The starting design was a 90-residue minibinder against UDP-4-amino-4,6-dideoxy-N-acetyl-beta-L-altrosamine N-acetyltransferase from uncultured Thermosynechococcus sp. All structures and binding effects described here were computed, not measured.

Target sequence: YHFIQRLVESQRDFYYLLYSREQAIGVLYLNRVDFRNCNAYFGIYANPEERIHRAGVLLEKAALHLAFDIAQLHTLKLEVIEDNERVLNFHRRMGFQEEGRLREFVFKDNQWKDVVVMGMIKQV

Starting design: SDDEEILPLPPRNQRIFRLFQEVRRRFRDDSGENRRLLPRLRELFLRLAAAYFRNGPDDDDEEVRRIRRQLFDVFRRFPIDQELLDRIFR

Co-folded model of the target and the binder:
């Protein structure tokens, strides 16, 4: 459990609330931030207590702004299990491109499945 | 767009969220009970974040203390180092 303690105290993981009109839209975060090479992974979690129209779009747009405009990162990455076509298509529509696969990386539904790595490079 | 704000989570709230992410990674495909507990942790975490910004970053606020106790009670159902857990929620 010392491993968990070190991760909880990390200075490479940053967490933010997206707030609008007195309502929490959800959380967005950057993980494994590399300040030397200006890259990170990211994630979003919509507020489960409110059915907010286009919450995922709002959160991802905020995360892109945070990553590229505020934090001045160059590259942003995410990972999606191969069978989650809805999430894969969502990130494609937001401008992410598939960059690779971690073959048979997770065990789910009694079978080994790939994890798709998607990325976005800062636009000038 | 108009009234949207990106607000950094208070340090204690960030530590709780990091713990949640690690628990989710470690116990994702464990038992059906863990799968039921993980959505509850997510819900409580988001309520805590909202409470901090609604009521101010005050750890003595009644709503904040209540939600932290609920988070502690759910987290301790996972095989987590109890000293670590106590330190985070102290």
């Amino acid at each position: 459990y010392h491993f968990i303690q070190r991760l909880v105290e990390s200075q490479r993981d940053f967490y933010y609330l997206l707030y609008s009109r007195e309502q929490a839209i959800g959380v967005l975060y950057l993980n494994r931030v590399d300040f030397r090479n200006c890259n990170a992974y990211f994630g979003i979690y919509a507020n489960p207590e409110e059915r907010i129209h286009r919450a995922g779009v709002l959160l991802e747009k905020a995360a892109l702004h945070l990553a590229f405009d505020i934090a001045q990162l160059h590259t942003l990455k995410l990972e999606v299990i191969e069978d989650n076509e809805r999430v894969l298509n969502f990130h494609r529509r937001m401008g992410f491109q598939e960059e690779g696969r971690l073959r048979e990386f997770v065990f789910k539904d009694n079978q080994w499945k790939d994890v798709v790595v998607m990325g976005m490079i800062k636009q000038v | 767009s108009d009234d949207e704000e990106i607000l950094p989570l208070p340090p204690r709230n960030q530590r709780i969220f990091r713990l949640f992410q690690e628990v989710r990674r470690r116990f994702r495909d464990d038992s059906g009970e863990n799968r039921r507990l993980l959505p509850r942790l997510r819900e409580l975490f988001l309520r805590l974040a909202a409470a901090y910004f609604r009521n101010g970053p005050d750890d003595d606020d009644e709503e904040v203390r209540r939600i932290r106790r609920q988070l502690f009670d759910v987290f301790r159902r996972f095989p987590i180092d109890q000293e670590l857990l106590d330190r985070i929620f102290r």

The binder's N-terminal segment lay along a target strand, with E5, L7 and L9 making backbone hydrogen bonds to target Y19, L17 and Y15. Its first helix covered target Y15, V27, Y29 and Y45, and its second reached the loop carrying target P48 and E49. Each trial mutated the baseline, the best design up to that point. Residues belong to the binder unless marked as the target's.

## Trial 1

P8E, Q21K, E22M and I88M together were predicted to compromise binding. The variant could not be placed reliably, so its contacts were unknown. Previously, P8 had rested against target Y16, Q21 had hydrogen-bonded to target Y15, and E22 had touched target F3 and L7. I88 had no stable partner.

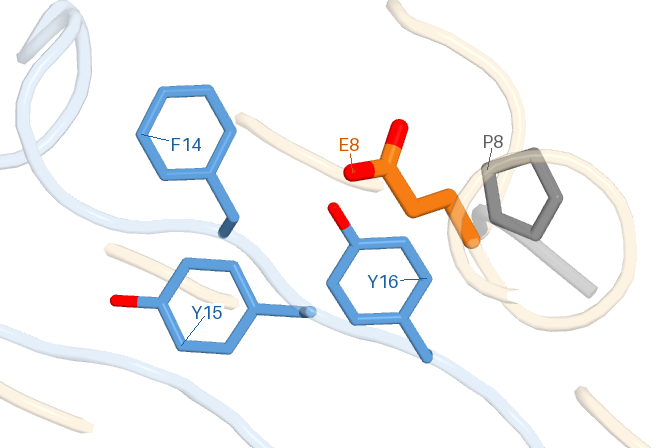
P8E overlaid on the earlier pose near target Y15 and Y16, with the old side chain gray, the new one orange and target residues blue. Throughout, dashed lines are the polar contacts of just the one model drawn; the discussion ignores those that don't recur across predictions.

## Trial 2

In silico, E5Q, R24D, D29G and L46F raised predicted affinity greatly. In the second helix, L46 had touched target V27 and P48, whereas F46 also reached target G26, Y45 and N47. The broad ring plausibly filled this patch better, though it was not tested alone.

Q5 kept the backbone pairing, D24 lost the arginine's hydrogen bond to target Y45, and G29 gave up a marginal contact with target F107. Q21 switched its hydrogen bond from target Y15 to Y29. This variant became the baseline.

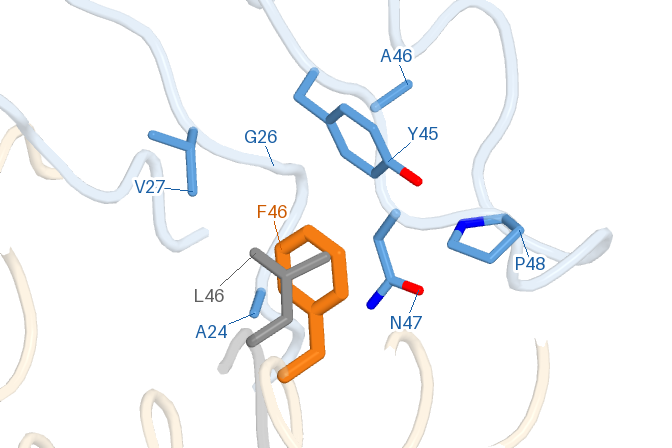
L46F among target G26, V27, Y45, N47 and P48.

## Trial 3

On a first look, E4L, Q5E, F45H and A49V seemed to hurt predicted binding. L4 met target L18 and S20, and E5 preserved the strand pairing. In the second helix, however, H45 and V49 both contacted target Y45, where their predecessors had touched target V27 and L17, respectively. The pose shifted and I6 lost target A62, so the new contacts may have come at the cost of the overall fit.

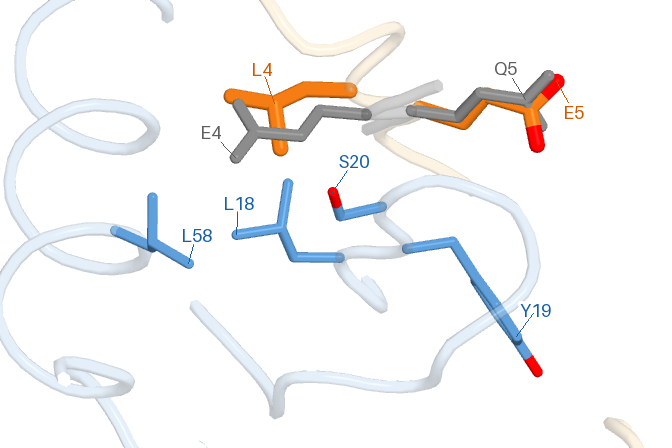
E4L and Q5E beside target L18, Y19 and S20.

## Trial 4

For D3Y with P8V, the predicted binding was much weaker than the baseline's. No dependable pose emerged. Tyrosine removed the charge that had paired D3 with target R21, while valine replaced the rigid proline lying against target Y16. Either could have unsettled the N-terminal segment.

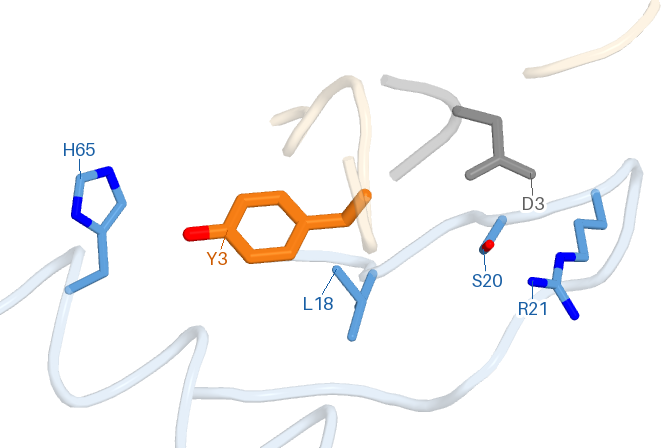
D3Y overlaid on the earlier pose near target S20 and R21.

## Trial 5

I6T, R18M, A49P and D81S appeared to compromise predicted binding severely, and the binder's placement was uncertain. Threonine put a polar group where I6 had met target Y16 and A62. R18 had hydrogen-bonded to the backbone of target L7, which a methionine side chain could not replicate, and proline risked distorting the second helix beside target L17. D81 had no regular contact.

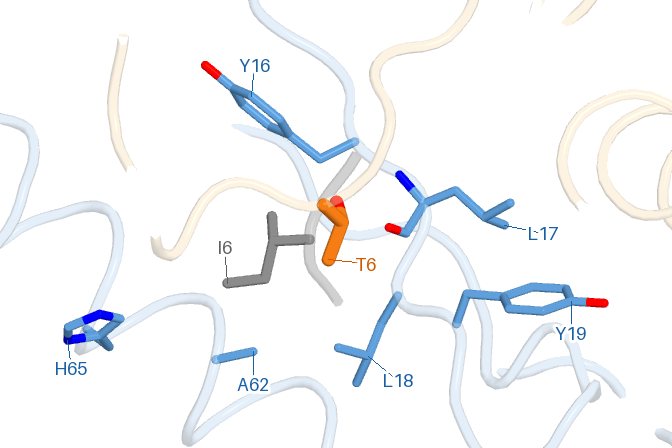
I6T overlaid on the earlier pose near target Y16 and A62.

## Trial 6

In silico, E4F, I6Y, E22Y and F45L lowered expected affinity sharply. The complex was too uncertain to read. Aromatic rings replaced the largely unengaged E4 and E22, as well as I6, whose place against target Y16 and A62 may have been too tight for tyrosine. F45L also altered the side chain touching target V27.

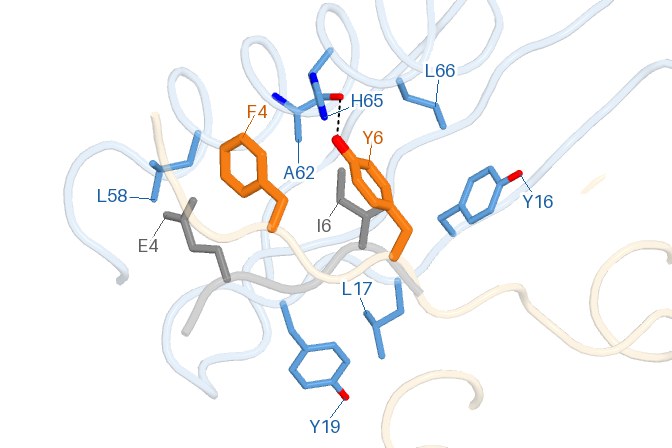
I6Y and E4F near target Y16, Y19, L58 and A62.

## Trial 7

On a quick pass, L7A and Q21A seemed to hurt predicted binding badly. No convincing arrangement was found. Alanine could not retain Q21's hydrogen bond to target Y29. It could in principle keep L7's backbone bond to target L17, but it favors strands less than leucine and offers less nonpolar surface.

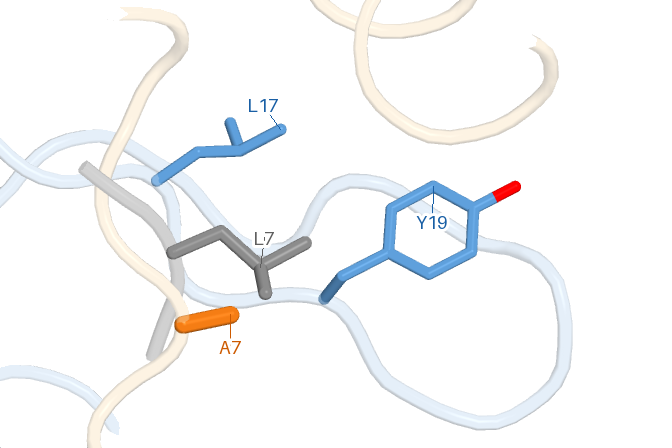
L7A overlaid on the earlier pose beside target L17 and Y19.

## Trial 8

With P8W, R18Q, F46S and D81S, the computed binding fell far below the baseline, and the pose was unresolved. Serine removed the ring spanning target V27, Y45 and P48, a plausible major loss. Tryptophan also added bulk beside target Y16, and glutamine shortened a side chain that had reached target L7 and Y15.

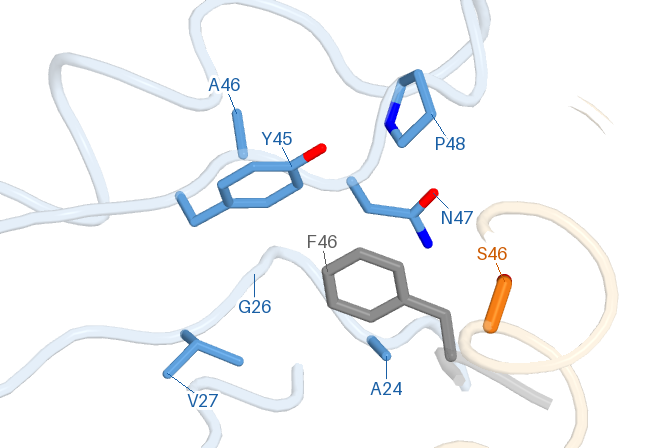
F46S overlaid on the earlier pose near target V27, Y45 and P48.

## Trial 9

L7F, L9I, R42N and D81S were predicted to compromise binding heavily. The variant had no trustworthy pose. L7 and L9 had paired with target L17 and Y15, and the replacements stayed hydrophobic but changed shape. Asparagine was probably too short to reproduce R42's contacts with target Y45 and P48.

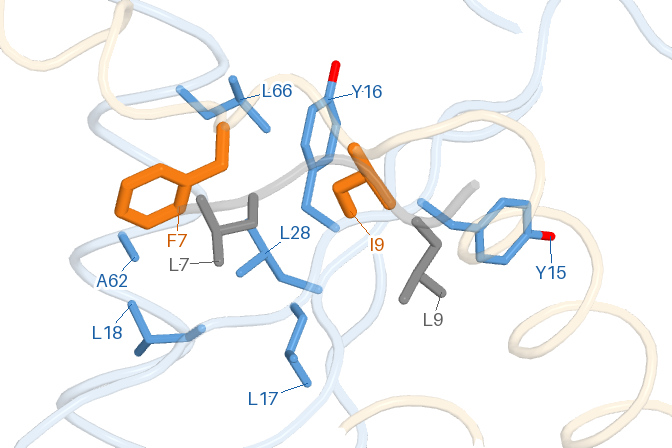
L9I and L7F overlaid on the earlier pose along target Y15, Y16 and L17.

## Trial 10

In silico, E22S, A49V, L84E and L85V cut predicted affinity steeply, leaving the binding mode undefined. Only A49 had been in steady contact, with target L17, so the contacts explained little. Changing the fourth helix's leucines, one to a charged residue, may have disturbed the binder's own fold.

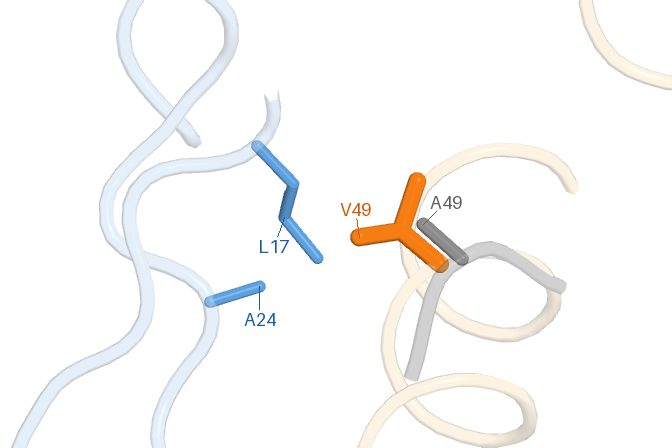
A49V overlaid on the earlier pose near target L17 and A24.

## Trial 11

A first look at F20Y, Q21W, F46V and F53Y pointed to a large drop in predicted binding. The modelled placement was unreliable. Hydroxyls were added to rings that had touched target Y45 (F20) and Y19 (F53), and bulky tryptophan replaced the glutamine bonded to target Y29. Valine probably could not cover the patch that F46 had occupied.

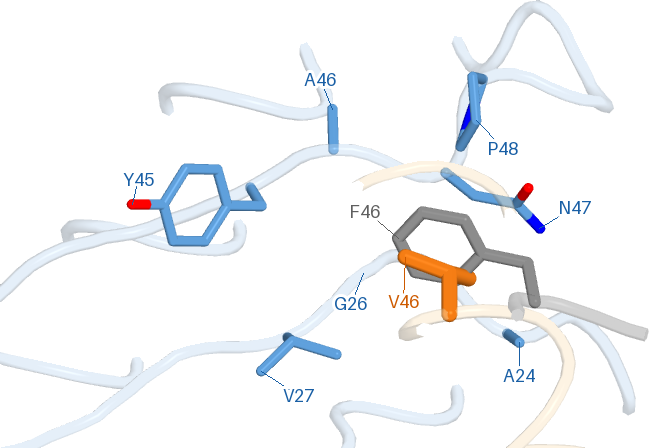
F46V near target V27, Y45 and P48.

## Trial 12

For P8M, L9Y, F46R and D81K, predicted binding was far weaker than the baseline's. The binder found no clear position. Arginine brought charge to the largely nonpolar patch around target V27 and P48, while both strand-region mutations enlarged side chains that had lain against target Y16.

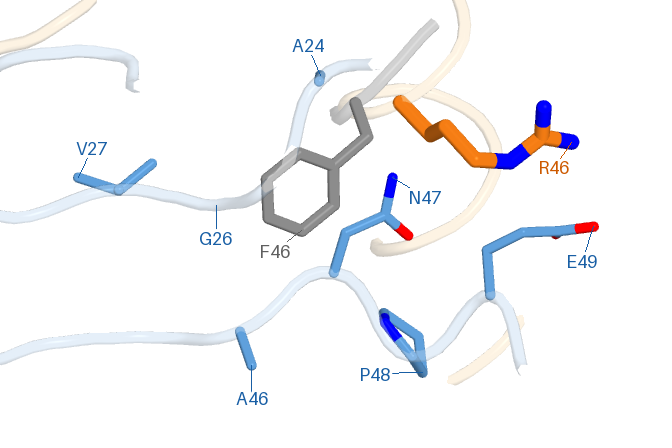
F46R overlaid on the earlier pose near target V27, P48 and E49.

## Trial 13

L9T with L84A appeared to damage predicted binding severely, and no credible pose resulted. L9 had lain against target Y15 and Y16, where the smaller, polar threonine would bury less surface. L84 had no consistent target contact in this baseline, though it may have supported the fold.

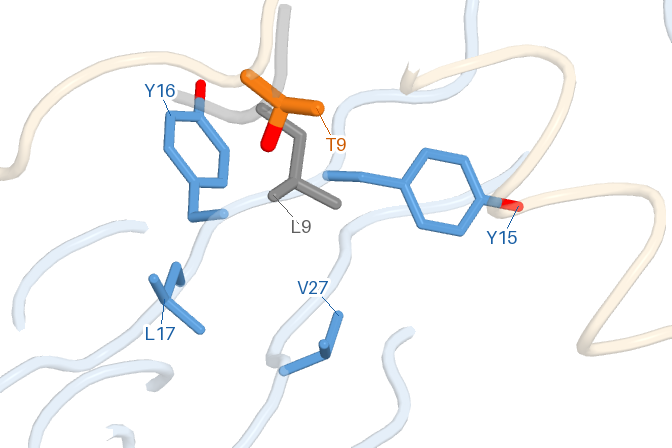
L9T overlaid on the earlier pose near target Y15, Y16 and L17.

## Trial 14

In silico, E4L and F53L raised expected affinity. E4 had only grazed the target, whereas L4 settled against target L18, a natural hydrophobic match. F53 had touched target Y19, and the more flexible L53 also reached target L17 and E22. Q5 and L7 gained contact with target Y19 too.

E4L had also been part of the variant predicted to be weaker in trial 3, so it did not guarantee a gain. Both mutations were carried forward.

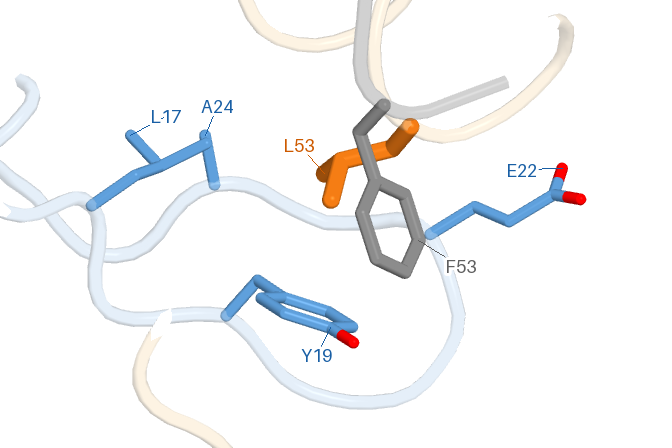
F53L among target L17, Y19, E22 and A24.

## Trial 15

On a quick pass, Q21R and A49I seemed to hurt computed binding greatly. Where Q21 had bonded to target Y29, R21 formed a salt bridge with target D13 and a hydrogen bond to target Y15. I49 contacted target V27 and Y45 instead of L17. These favorable-looking contacts did not explain the drop.

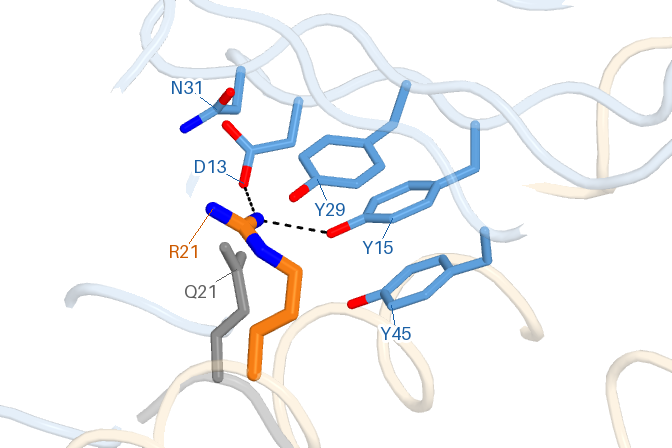
Q21R near target D13, Y15, Y29 and N31, with the old binder overlaid on the new pose.

## Trial 16

With N13I, Q21R, E43R and A49I, predicted binding improved on the baseline. R21 hydrogen-bonded to target Y15 and leaned against Y29, and this time I49 stayed on target L17. E43 had been unengaged, but R43 reached target P48 and E49, while R47 formed a salt bridge to that same glutamate. I13 made no lasting contact.

Only N13I and E43R distinguished this variant from trial 15, so one or both reversed the outcome. Positive charge near target E49 was the more visible explanation. All four mutations entered the baseline.

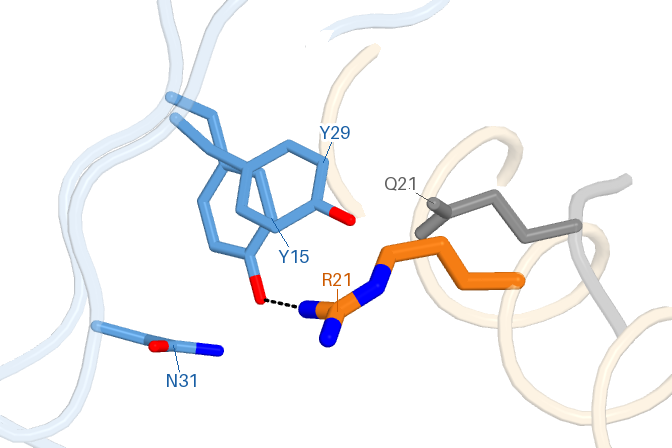
Q21R beside target Y15, Y29 and N31.

## Trial 17

D3E and F45A together were predicted to boost binding. D3 had only skimmed the target in this baseline, while E3 made a hydrogen bond involving backbone with target S20. A45 gave up phenylalanine's contact with target V27, and F17 lost target Y29.

Elsewhere, I6 met target A62, Q14 bonded to the backbone of target Y15, and R18 formed a salt bridge with target D13. Removing the ring may have let the binder settle differently. Both mutations were kept.

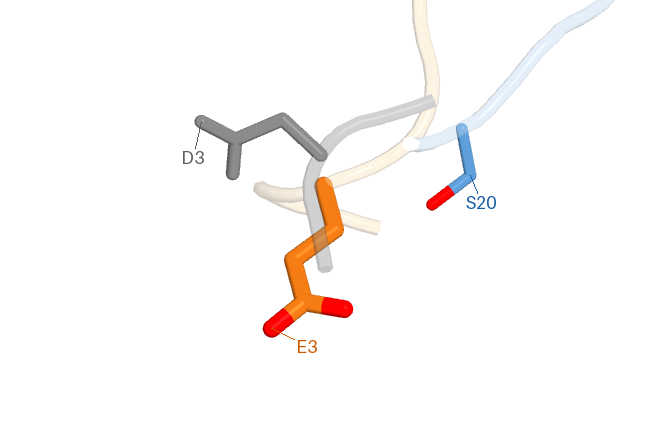
D3E beside target S20.

## Trial 18

In silico, E3L, L9F, F46A and R47E lowered predicted affinity markedly. F9 kept its backbone bond and added contacts with target Y16 and L17, but L3 lost the hydrogen bond to target S20. A46 vacated the patch around target V27, Y45 and P48, and E47 put a like charge in place of the salt bridge to target E49. These losses probably outweighed anything F9 added.

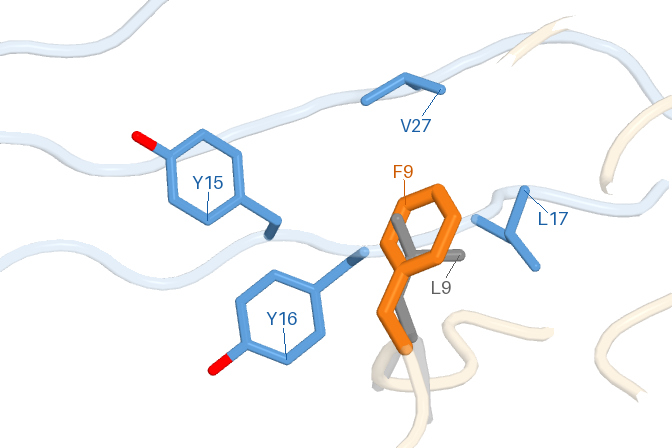
L9F among target Y15, Y16, L17 and V27.

## Trial 19

On a first look, R21E and R42E seemed to hurt predicted binding. E21 retained the hydrogen bonds to target Y15 and Y29 but lost contact with Y45. E42 hydrogen-bonded to target Y45 instead of the backbone of target A46. D24 also lost its bond to target Y45, and R43 left target P48. Added negative charge may have been a poor match for a face bordered by target D13 and E49.

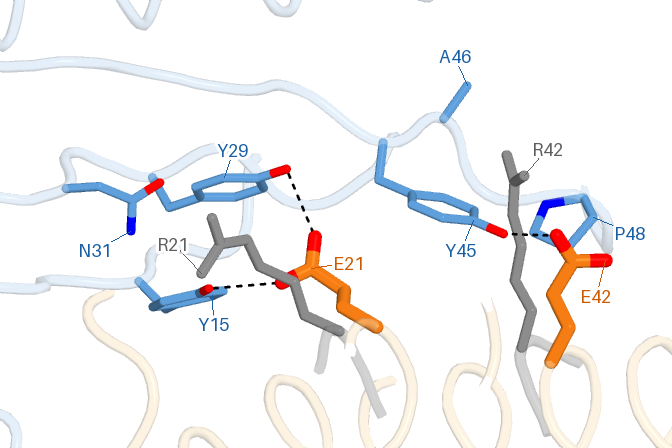
R21E and R42E near target Y15, Y29, Y45, A46 and P48.

## The final design

The best design came from trial 17. Its predicted binding was far stronger than the start's, and its interface was modelled with confidence. It carried D3E, E4L, E5Q, N13I, Q21R, R24D, D29G, E43R, F45A, L46F, A49I and F53L.

Final sequence: SDELQILPLPPRIQRIFRLFREVDRRFRGDSGENRRLLPRLRRLAFRLIAAYLRNGPDDDDEEVRRIRRQLFDVFRRFPIDQELLDRIFR

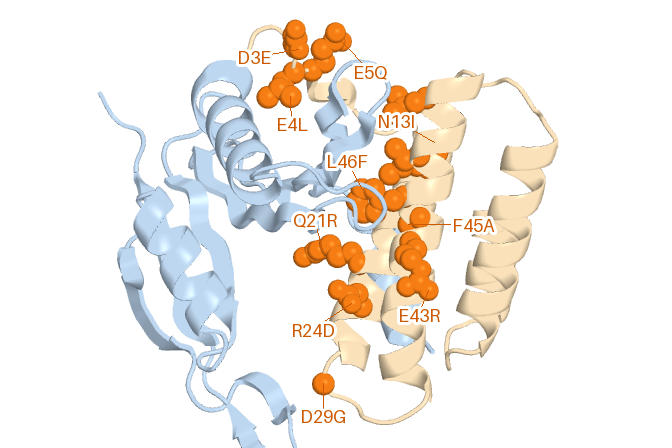
The final complex, with the target pale blue, the binder pale orange and side chains differing from the start as orange spheres.

## What the target wanted

The predictions favored backbone pairing from binder positions 5, 7 and 9 to target Y19, L17 and Y15, supported by I6, L7, P8 and L9. Every variant changing one of those four side chains did worse, though always alongside other mutations.

On the helices, the predictions favored F46 across target V27, Y45 and P48, F17 and F20 against the target's tyrosines, and aliphatic residues at 49 and 53 over target L17. Position 45 did not need a ring. Arginines suited the surrounding sites: R18 by target D13, R42 by target Y45, and R43 and R47 by target E49. R21 bonded to target Y15 and Y29, but Q21R with A49I was favorable only in combination with the further mutations of trial 16.

The changes to avoid, on these predictions, were small or charged residues at 46, reshaped side chains at 6 through 9, and acidic replacements for the interface arginines.